# Mutating a minibinder against a Mesorhizobium phospholipase D-like protein

The target was a phospholipase D-like domain-containing protein from Mesorhizobium, or possibly one domain of it: MDAMTAIGKVLKEAQSRLLVVDPYLDHTILTDFAAMAAEGVKIDLLADAFAPKTIATLVPAVQRWAAQYGAKRPIEARATAPRLLHDRLIVVDDAKVWTVSQSFKDLATRSPASITVSPAEVATLKSAAYSDMWATATPL

The starting design was a 68-residue minibinder: SARGRELSDAAAAQFVSGFEEVIPDYDRDDARNAYVFAGLTLKYFRSPELRARLERVRERALEIVRSQ

Computed backbone of the complex, before any changes:
Amino acid sequence: MDAMTAIGKVLKEAQSRLLVVDPYLDHTILTDFAAMAAEGVKIDLLADAFAPKTIATLVPAVQRWAAQYGAKRPIEARATAPRLLHDRLIVVDDAKVWTVSQSFKDLATRSPASITVSPAEVATLKSAAYSDMWATATPL
Amino acid sequence: SARGRELSDAAAAQFVSGFEEVIPDYDRDDARNAYVFAGLTLKYFRSPELRARLERVRERALEIVRSQ
């Protein structure tokens, strides 16, 4: 199963919110993945400011997404201070957490990728921790 | 809302401190993007002191761009 198919199944599970956490997040999350989510699902993208040329591609991609979809596919990107993010994961509806073995920028060029659901106790802790990080991250 | 967009002083300090640590190791492309990104984030900073620190990071980034 290629990375697109595995990630697509996870993204399609969301009914209200996706929080994508990835230290090296770039525009490919929008060009290759995000449209697999249902309309109306809020897409929150959390990157790390450590590699600013990598995350700089998100700004115009988010602007193009907003121009194309408006409120039908709400989106926001933020960055933490440099070197604070150490996880690659997707939080589905503030509850289920899926870990991803590679950054999204690399998934299309590496096959197979592993994506694994976290146990409920870990998911609760991770969801809370990244909601807190999101609240203090800098909007892009 | 404005509150939802502004950083607390603790979060802003963490952000600036992170850049103060990493900026010396940046190549030209990272320094250029750090200069732009940090400039866009100044509007979320409340503290004049933290804004001044972030501006010094931006000046350091520009020096790197010009030296390469």

The site on the target comprised three stretches: A49 to A56, R78 to L84, and T136 to L140. It was rich in alanine and proline, with positive charges that included K53 and R83. The binder met it with two helices and the loop between them. All structures here were computed, and each verdict on binding was a prediction drawn from a modeled interface, with nothing measured.

## Round 1: Y26F/A34G

Y26F/A34G was predicted to weaken binding greatly, so the starting design stayed. In the binder's loop, Y26 had hydrogen-bonded to the backbone of target F50, and both it and A34, in helix 2, had rested against target P52. The variant could not be placed reliably. Losing the tyrosine hydroxyl may have removed an anchor, while glycine may have loosened the helix.

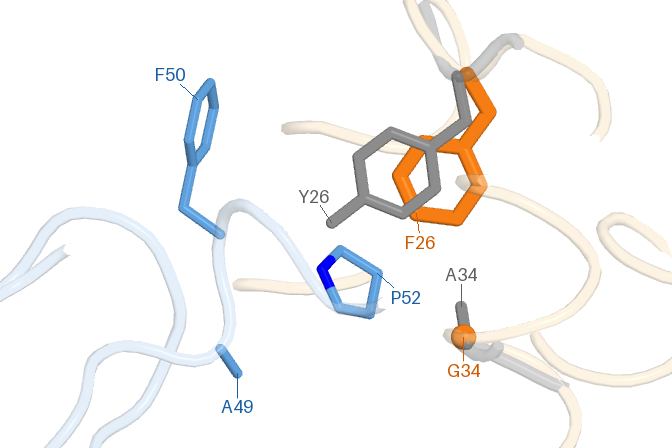
Y26F/A34G laid onto the earlier pose, with old side chains in gray, new ones in orange, and target A49, F50 and P52 in blue. Here and below, any dashes link polar atoms that lie close in one sampled model; some don't hold up in repeat predictions, and the text doesn't count them.

## Round 2: T41I

T41I gave a better predicted binder, which became the best design so far. This helix 2 position touched target T138 before and after, but isoleucine offered more nonpolar surface, which probably suited the methyl group of T138. Elsewhere, binder F15 gained contact with target T80, and binder Q14 left target L84.

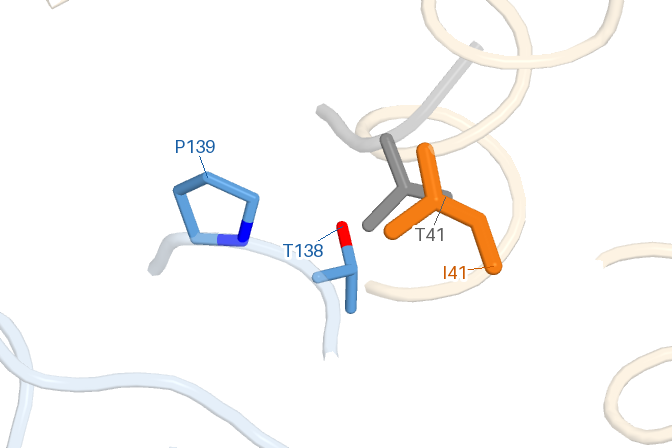
T41I beside target T138 and P139.

## Round 3: F19Y

F19Y ranked lower and was dropped. In helix 1, tyrosine kept phenylalanine's contacts with target A49 and P82 and added a hydrogen bond to the A49 backbone. However, binder V22 lost target P82, and binder F37 lost target A79. Perhaps accommodating the hydroxyl cost more in nearby packing than the new bond repaid.

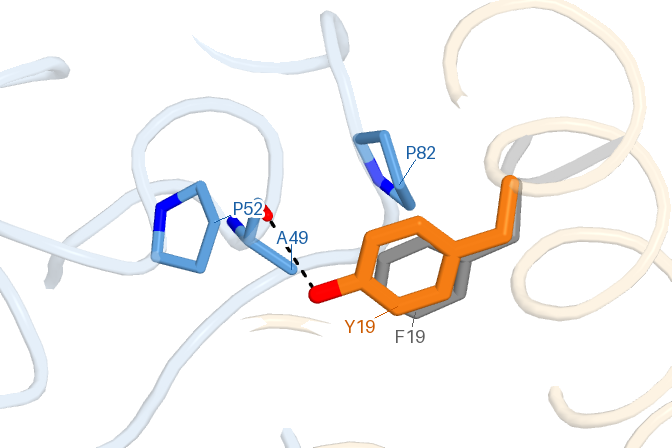
F19Y with target A49, P52 and P82.

## Round 4: I23V/I41T

With I23V/I41T, the design was expected to be a much weaker binder, and it was set aside. Position 23, in helix 1, had no lasting target contact either way. The restored threonine still touched target T138, but binder F15 lost target T80 and A81. The fall exceeded the gain from T41I, suggesting that valine also hurt, possibly through the binder's internal packing.

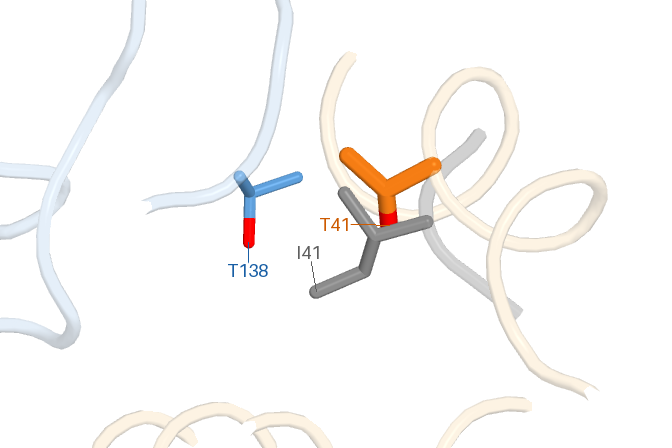
I41T next to target T138.

## Round 5: G18Y/Y26M

G18Y/Y26M ranked far below the best design so far, and its position on the target was uncertain. Binder G18, in helix 1, had only grazed target P82, and there may have been no room for a tyrosine. Methionine, meanwhile, could not reproduce the hydrogen bond from binder Y26 to target F50.

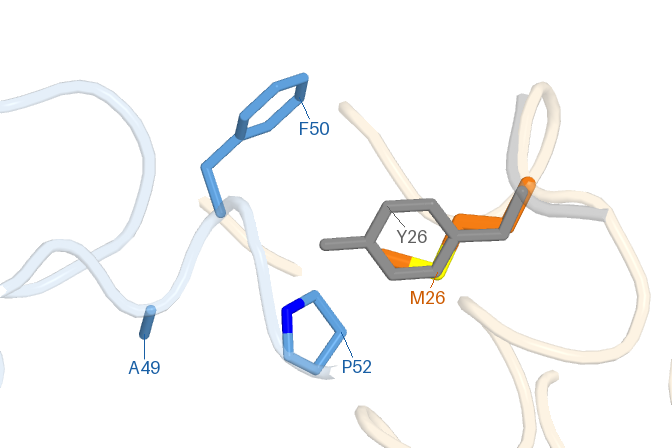
Y26M overlaid on the earlier pose, near target A49, F50 and P52.

## Round 6: V22A/F37M/I41V

V22A/F37M/I41V made a far poorer predicted binder and was discarded. In helix 1, V22 had touched target F50, P82 and R83. In helix 2, F37 had reached target A49, I55, A79 and L140, and I41 had met T138. No dependable arrangement emerged, plausibly because all three hydrophobic side chains shrank at once.

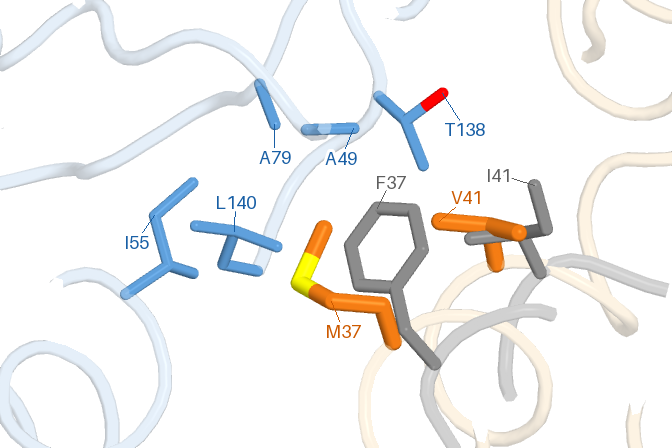
F37M/I41V among target A49, I55, A79, T138 and L140.

## Round 7: L7R/E21Y/Y26R

L7R/E21Y/Y26R was predicted to weaken binding sharply and was not kept. Binder L7, in the opening loop, had brushed target T136 and A137, while E21, in helix 1, had brushed target R83. The new contacts were uncertain. Losing the Y26 ring was one possible cause, and adding positive charge against a site bearing K53 and R83 was another.

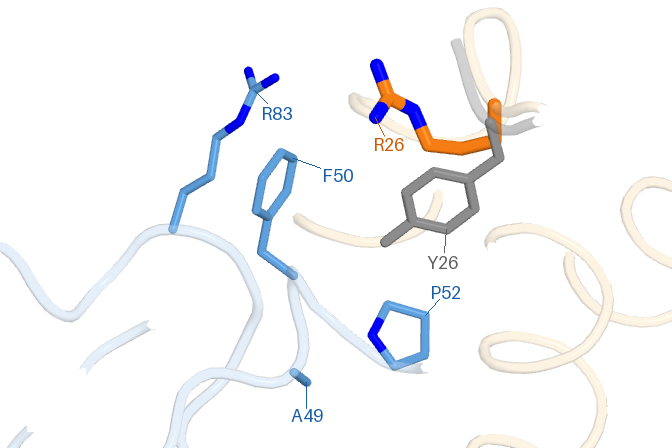
Y26R placed on the earlier pose, with target A49, F50, P52 and R83.

## Round 8: D27E/D30W

D27E/D30W ranked much lower, leaving the best design so far unchanged. Both binder aspartates, D27 in the loop and D30 in helix 2, had formed salt bridges with target K53. E27 held no consistent contact, while W30 spread across target F50 to K53, and binder D29 took up a bridge to K53. Tryptophan's bulk may have been a poor trade for charge pairing, though it was not tested alone.

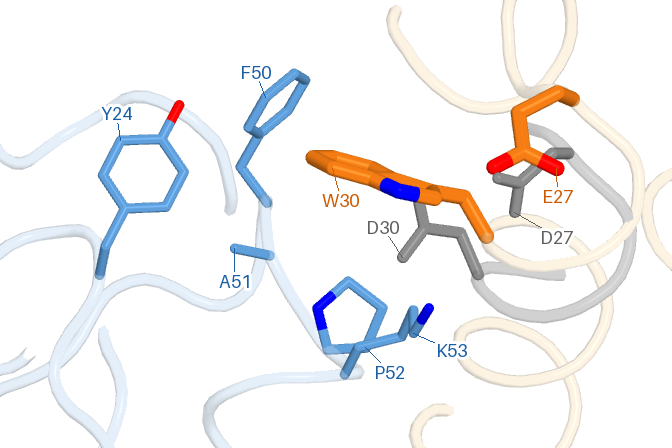
D27E/D30W with target Y24, F50, A51, P52 and K53.

## Round 9: S8P/N33H

S8P/N33H was predicted to strengthen binding, and both mutations were carried forward. In helix 2, histidine retained asparagine's contacts with target P52 and K53 and also reached A56. Binder A34 gained target P52, and binder Y44 gained target T138, although binder D30 stopped packing against K53. Loop position 8 had no regular partner before or after, so any help from proline may have come from stiffening the binder.

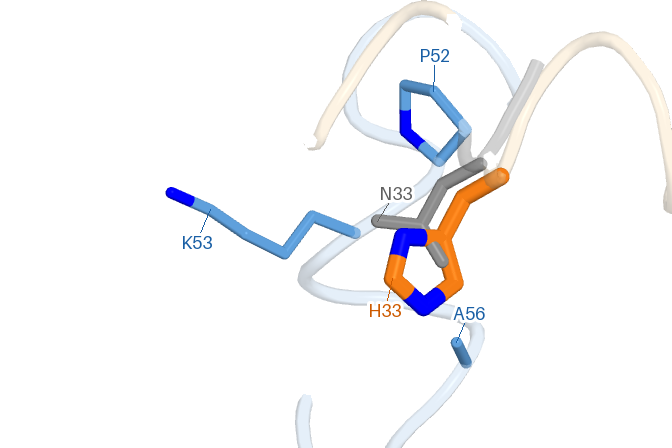
N33H beside target P52, K53 and A56.

## Round 10: R5K/A34V/I41Y

R5K/A34V/I41Y was expected to be a far weaker binder and was rejected. In the binder's opening loop, R5 had only skimmed target P139, whereas K5 lay against it and paired with target E76. Binder V34 kept target P52, and Y41 added target L140 to T138. Elsewhere, target R83 swapped binder E21 for D25, and binder F37 lost target A79. These contacts did not explain so large a fall.

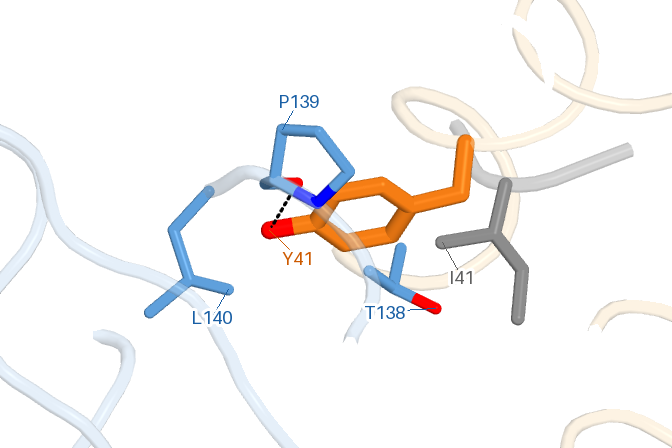
I41Y with target T138, P139 and L140.

## Round 11: F37L/L40Q

F37L/L40Q ranked higher and became the best design so far. In helix 2, F37 had touched target A49, A79 and L140, whereas leucine settled against A49 and I55. Binder F15 gained target A49, while binder A11 and Y44 lost target T136 and T138, respectively. Position 40 had no persistent contact in either model. Leucine may have fitted the nonpolar patch better, or glutamine may have suited an exposed position.

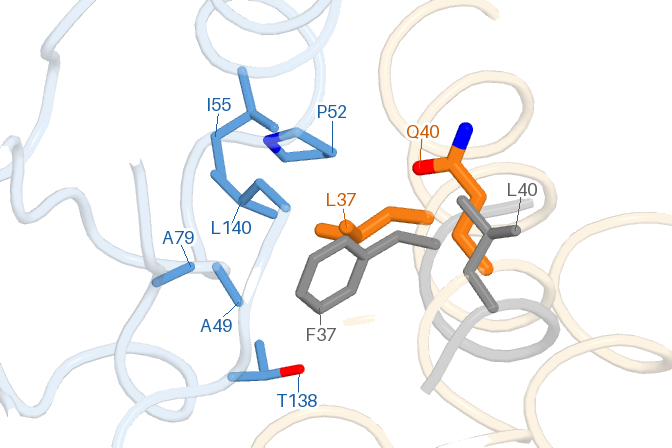
F37L/L40Q among target A49, P52, I55, A79, T138 and L140.

## Round 12: Q14Y/G18D/Y44R

Q14Y/G18D/Y44R was a much poorer predicted binder and went no further. In helix 1, Q14 and G18 had lightly touched the target around P82, while Y44, in helix 2, had leaned on target P139. The variant had no trustworthy placement. Aspartate may have brought charge into a tight nonpolar spot, and arginine removed a ring suited to packing against proline.

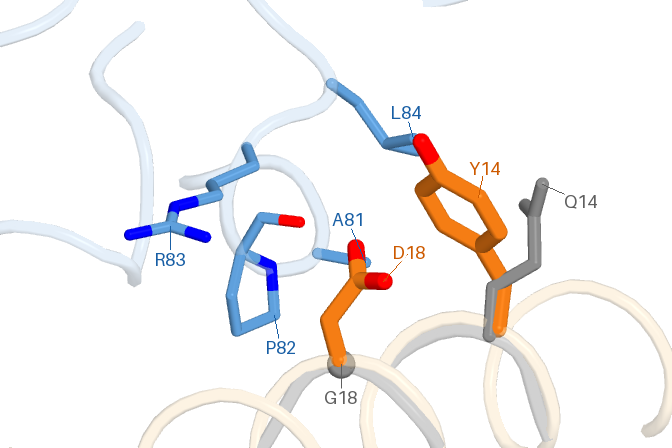
Q14Y/G18D superimposed on the earlier pose, near target A81, P82, R83 and L84.

## Round 13: E6L/F15Y/A38I

E6L/F15Y/A38I was expected to be a stronger binder, and all three mutations were kept. In helix 1, F15 had touched target A49, T80, A81 and T138. Tyrosine gave up A49 but added hydrogen bonds to the backbones of A79 and T138 and to the T138 side chain. Binder D27 and D30 regained salt bridges with target K53, while binder R5 and L7 lost contacts.

Neither loop position 6 nor position 38 in helix 2 steadily engaged the target, before or after. That made the well-partnered hydroxyl a likely contributor, although no variant isolated it.

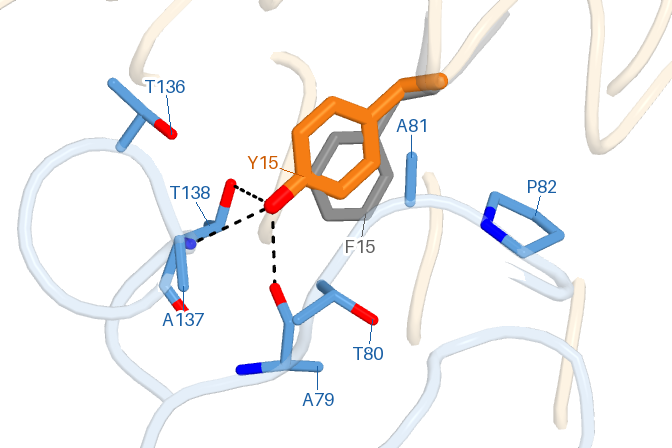
F15Y with target A79 to P82 and T136 to T138.

## Round 14: D27E

D27E left predicted binding about the same, so aspartate stayed. Either acid in the binder's loop formed a salt bridge with target K53, though binder D29 lost its contact with that lysine. Side-chain length seemed to matter little here, which pointed toward D30W as the larger problem in round 8.

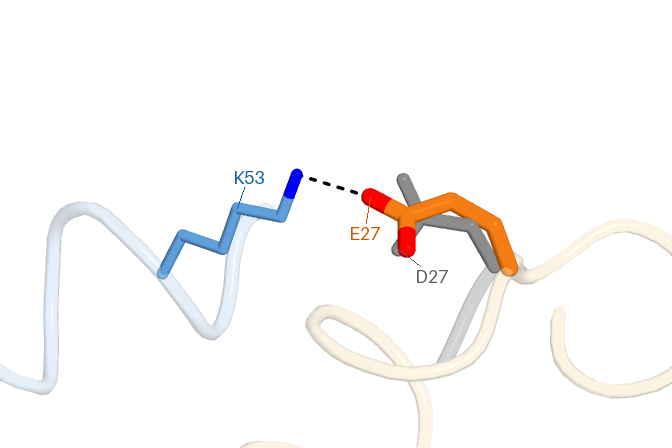
D27E next to target K53.

## Round 15: Y15E/L37Y

Y15E/L37Y was predicted to weaken binding substantially and was dropped. Glutamate lost the hydrogen bonds of Y15 and touched only target A81. Binder Y37 kept target A49 but traded P52 and I55 for L140. The binder shifted, losing further contacts with target P52, K53 and A56, perhaps because both helices had been unsettled together.

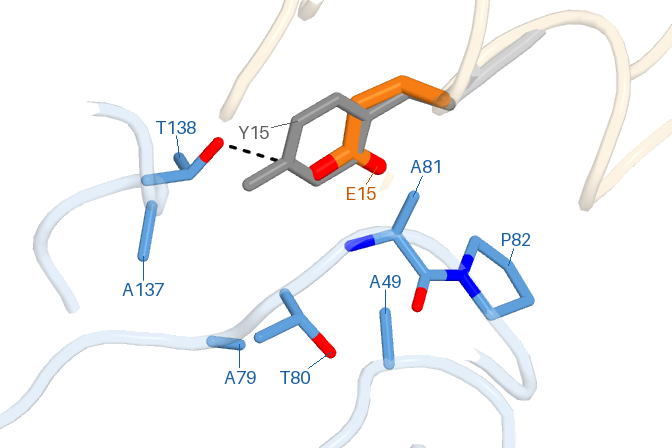
Y15E with target A49, A79 to P82, A137 and T138.

## Round 16: F19N/V22L

F19N/V22L ranked far lower and was not retained. In helix 1, F19 had covered target A49 and P82, and V22 had met target P82 and R83. The variant's placement was unreliable. A small, polar asparagine probably could not replace the ring, though leucine's different shape may also have mattered.

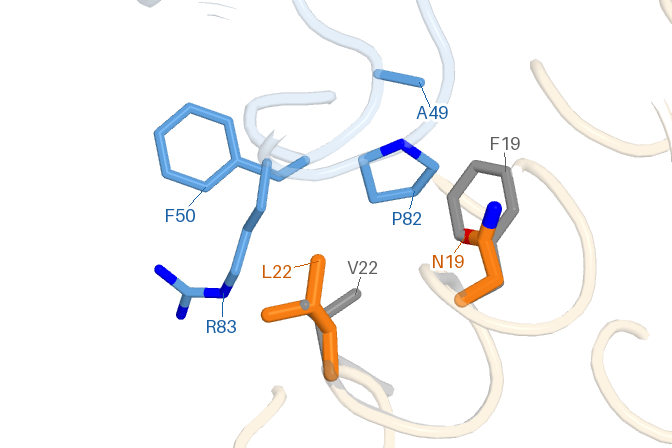
F19N/V22L laid onto the earlier pose, near target A49, F50, P82 and R83.

## The final design and what the predictions favored

The overall best came from round 13, carried E6L/S8P/F15Y/N33H/F37L/A38I/L40Q/T41I, and ranked far above the start, with a confidently modeled interface: SARGRLLPDAAAAQYVSGFEEVIPDYDRDDARHAYVLIGQILKYFRSPELRARLERVRERALEIVRSQ

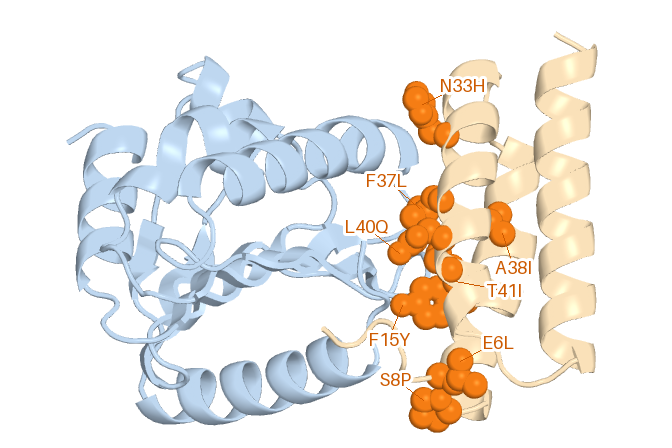
The final complex, with the target in pale blue, the binder in pale orange, and side chains differing from the start as orange spheres.

The predictions favored three aromatic anchors on the binder: Y15, bonded to the backbone of target A79 and T138; F19, against target A49 and P82; and Y26, resting on target P52 and bonded to the F50 backbone. A hydroxyl's value depended on its place, since tyrosine belonged to an improvement at position 15 but ranked lower at 19.

Around these, they favored medium-sized hydrophobic side chains: V22 on target P82 and R83, L37 on target A49, P52 and I55, and I41 on target T138. Acids at binder positions 27 and 30 complemented target K53, with H33 and A34 covering target P52. In the final model, binder Y44 lay against target T138 and P139, and binder Q40 hydrogen-bonded to the P139 backbone.

The predictions disfavored variants that replaced Y26, removed the ring at 15 or 19, enlarged G18, shrank several hydrophobic contacts together, or put tryptophan at 30 or tyrosine at 37 or 41. Each of those changes came with other mutations, so the individual warnings remained inferences.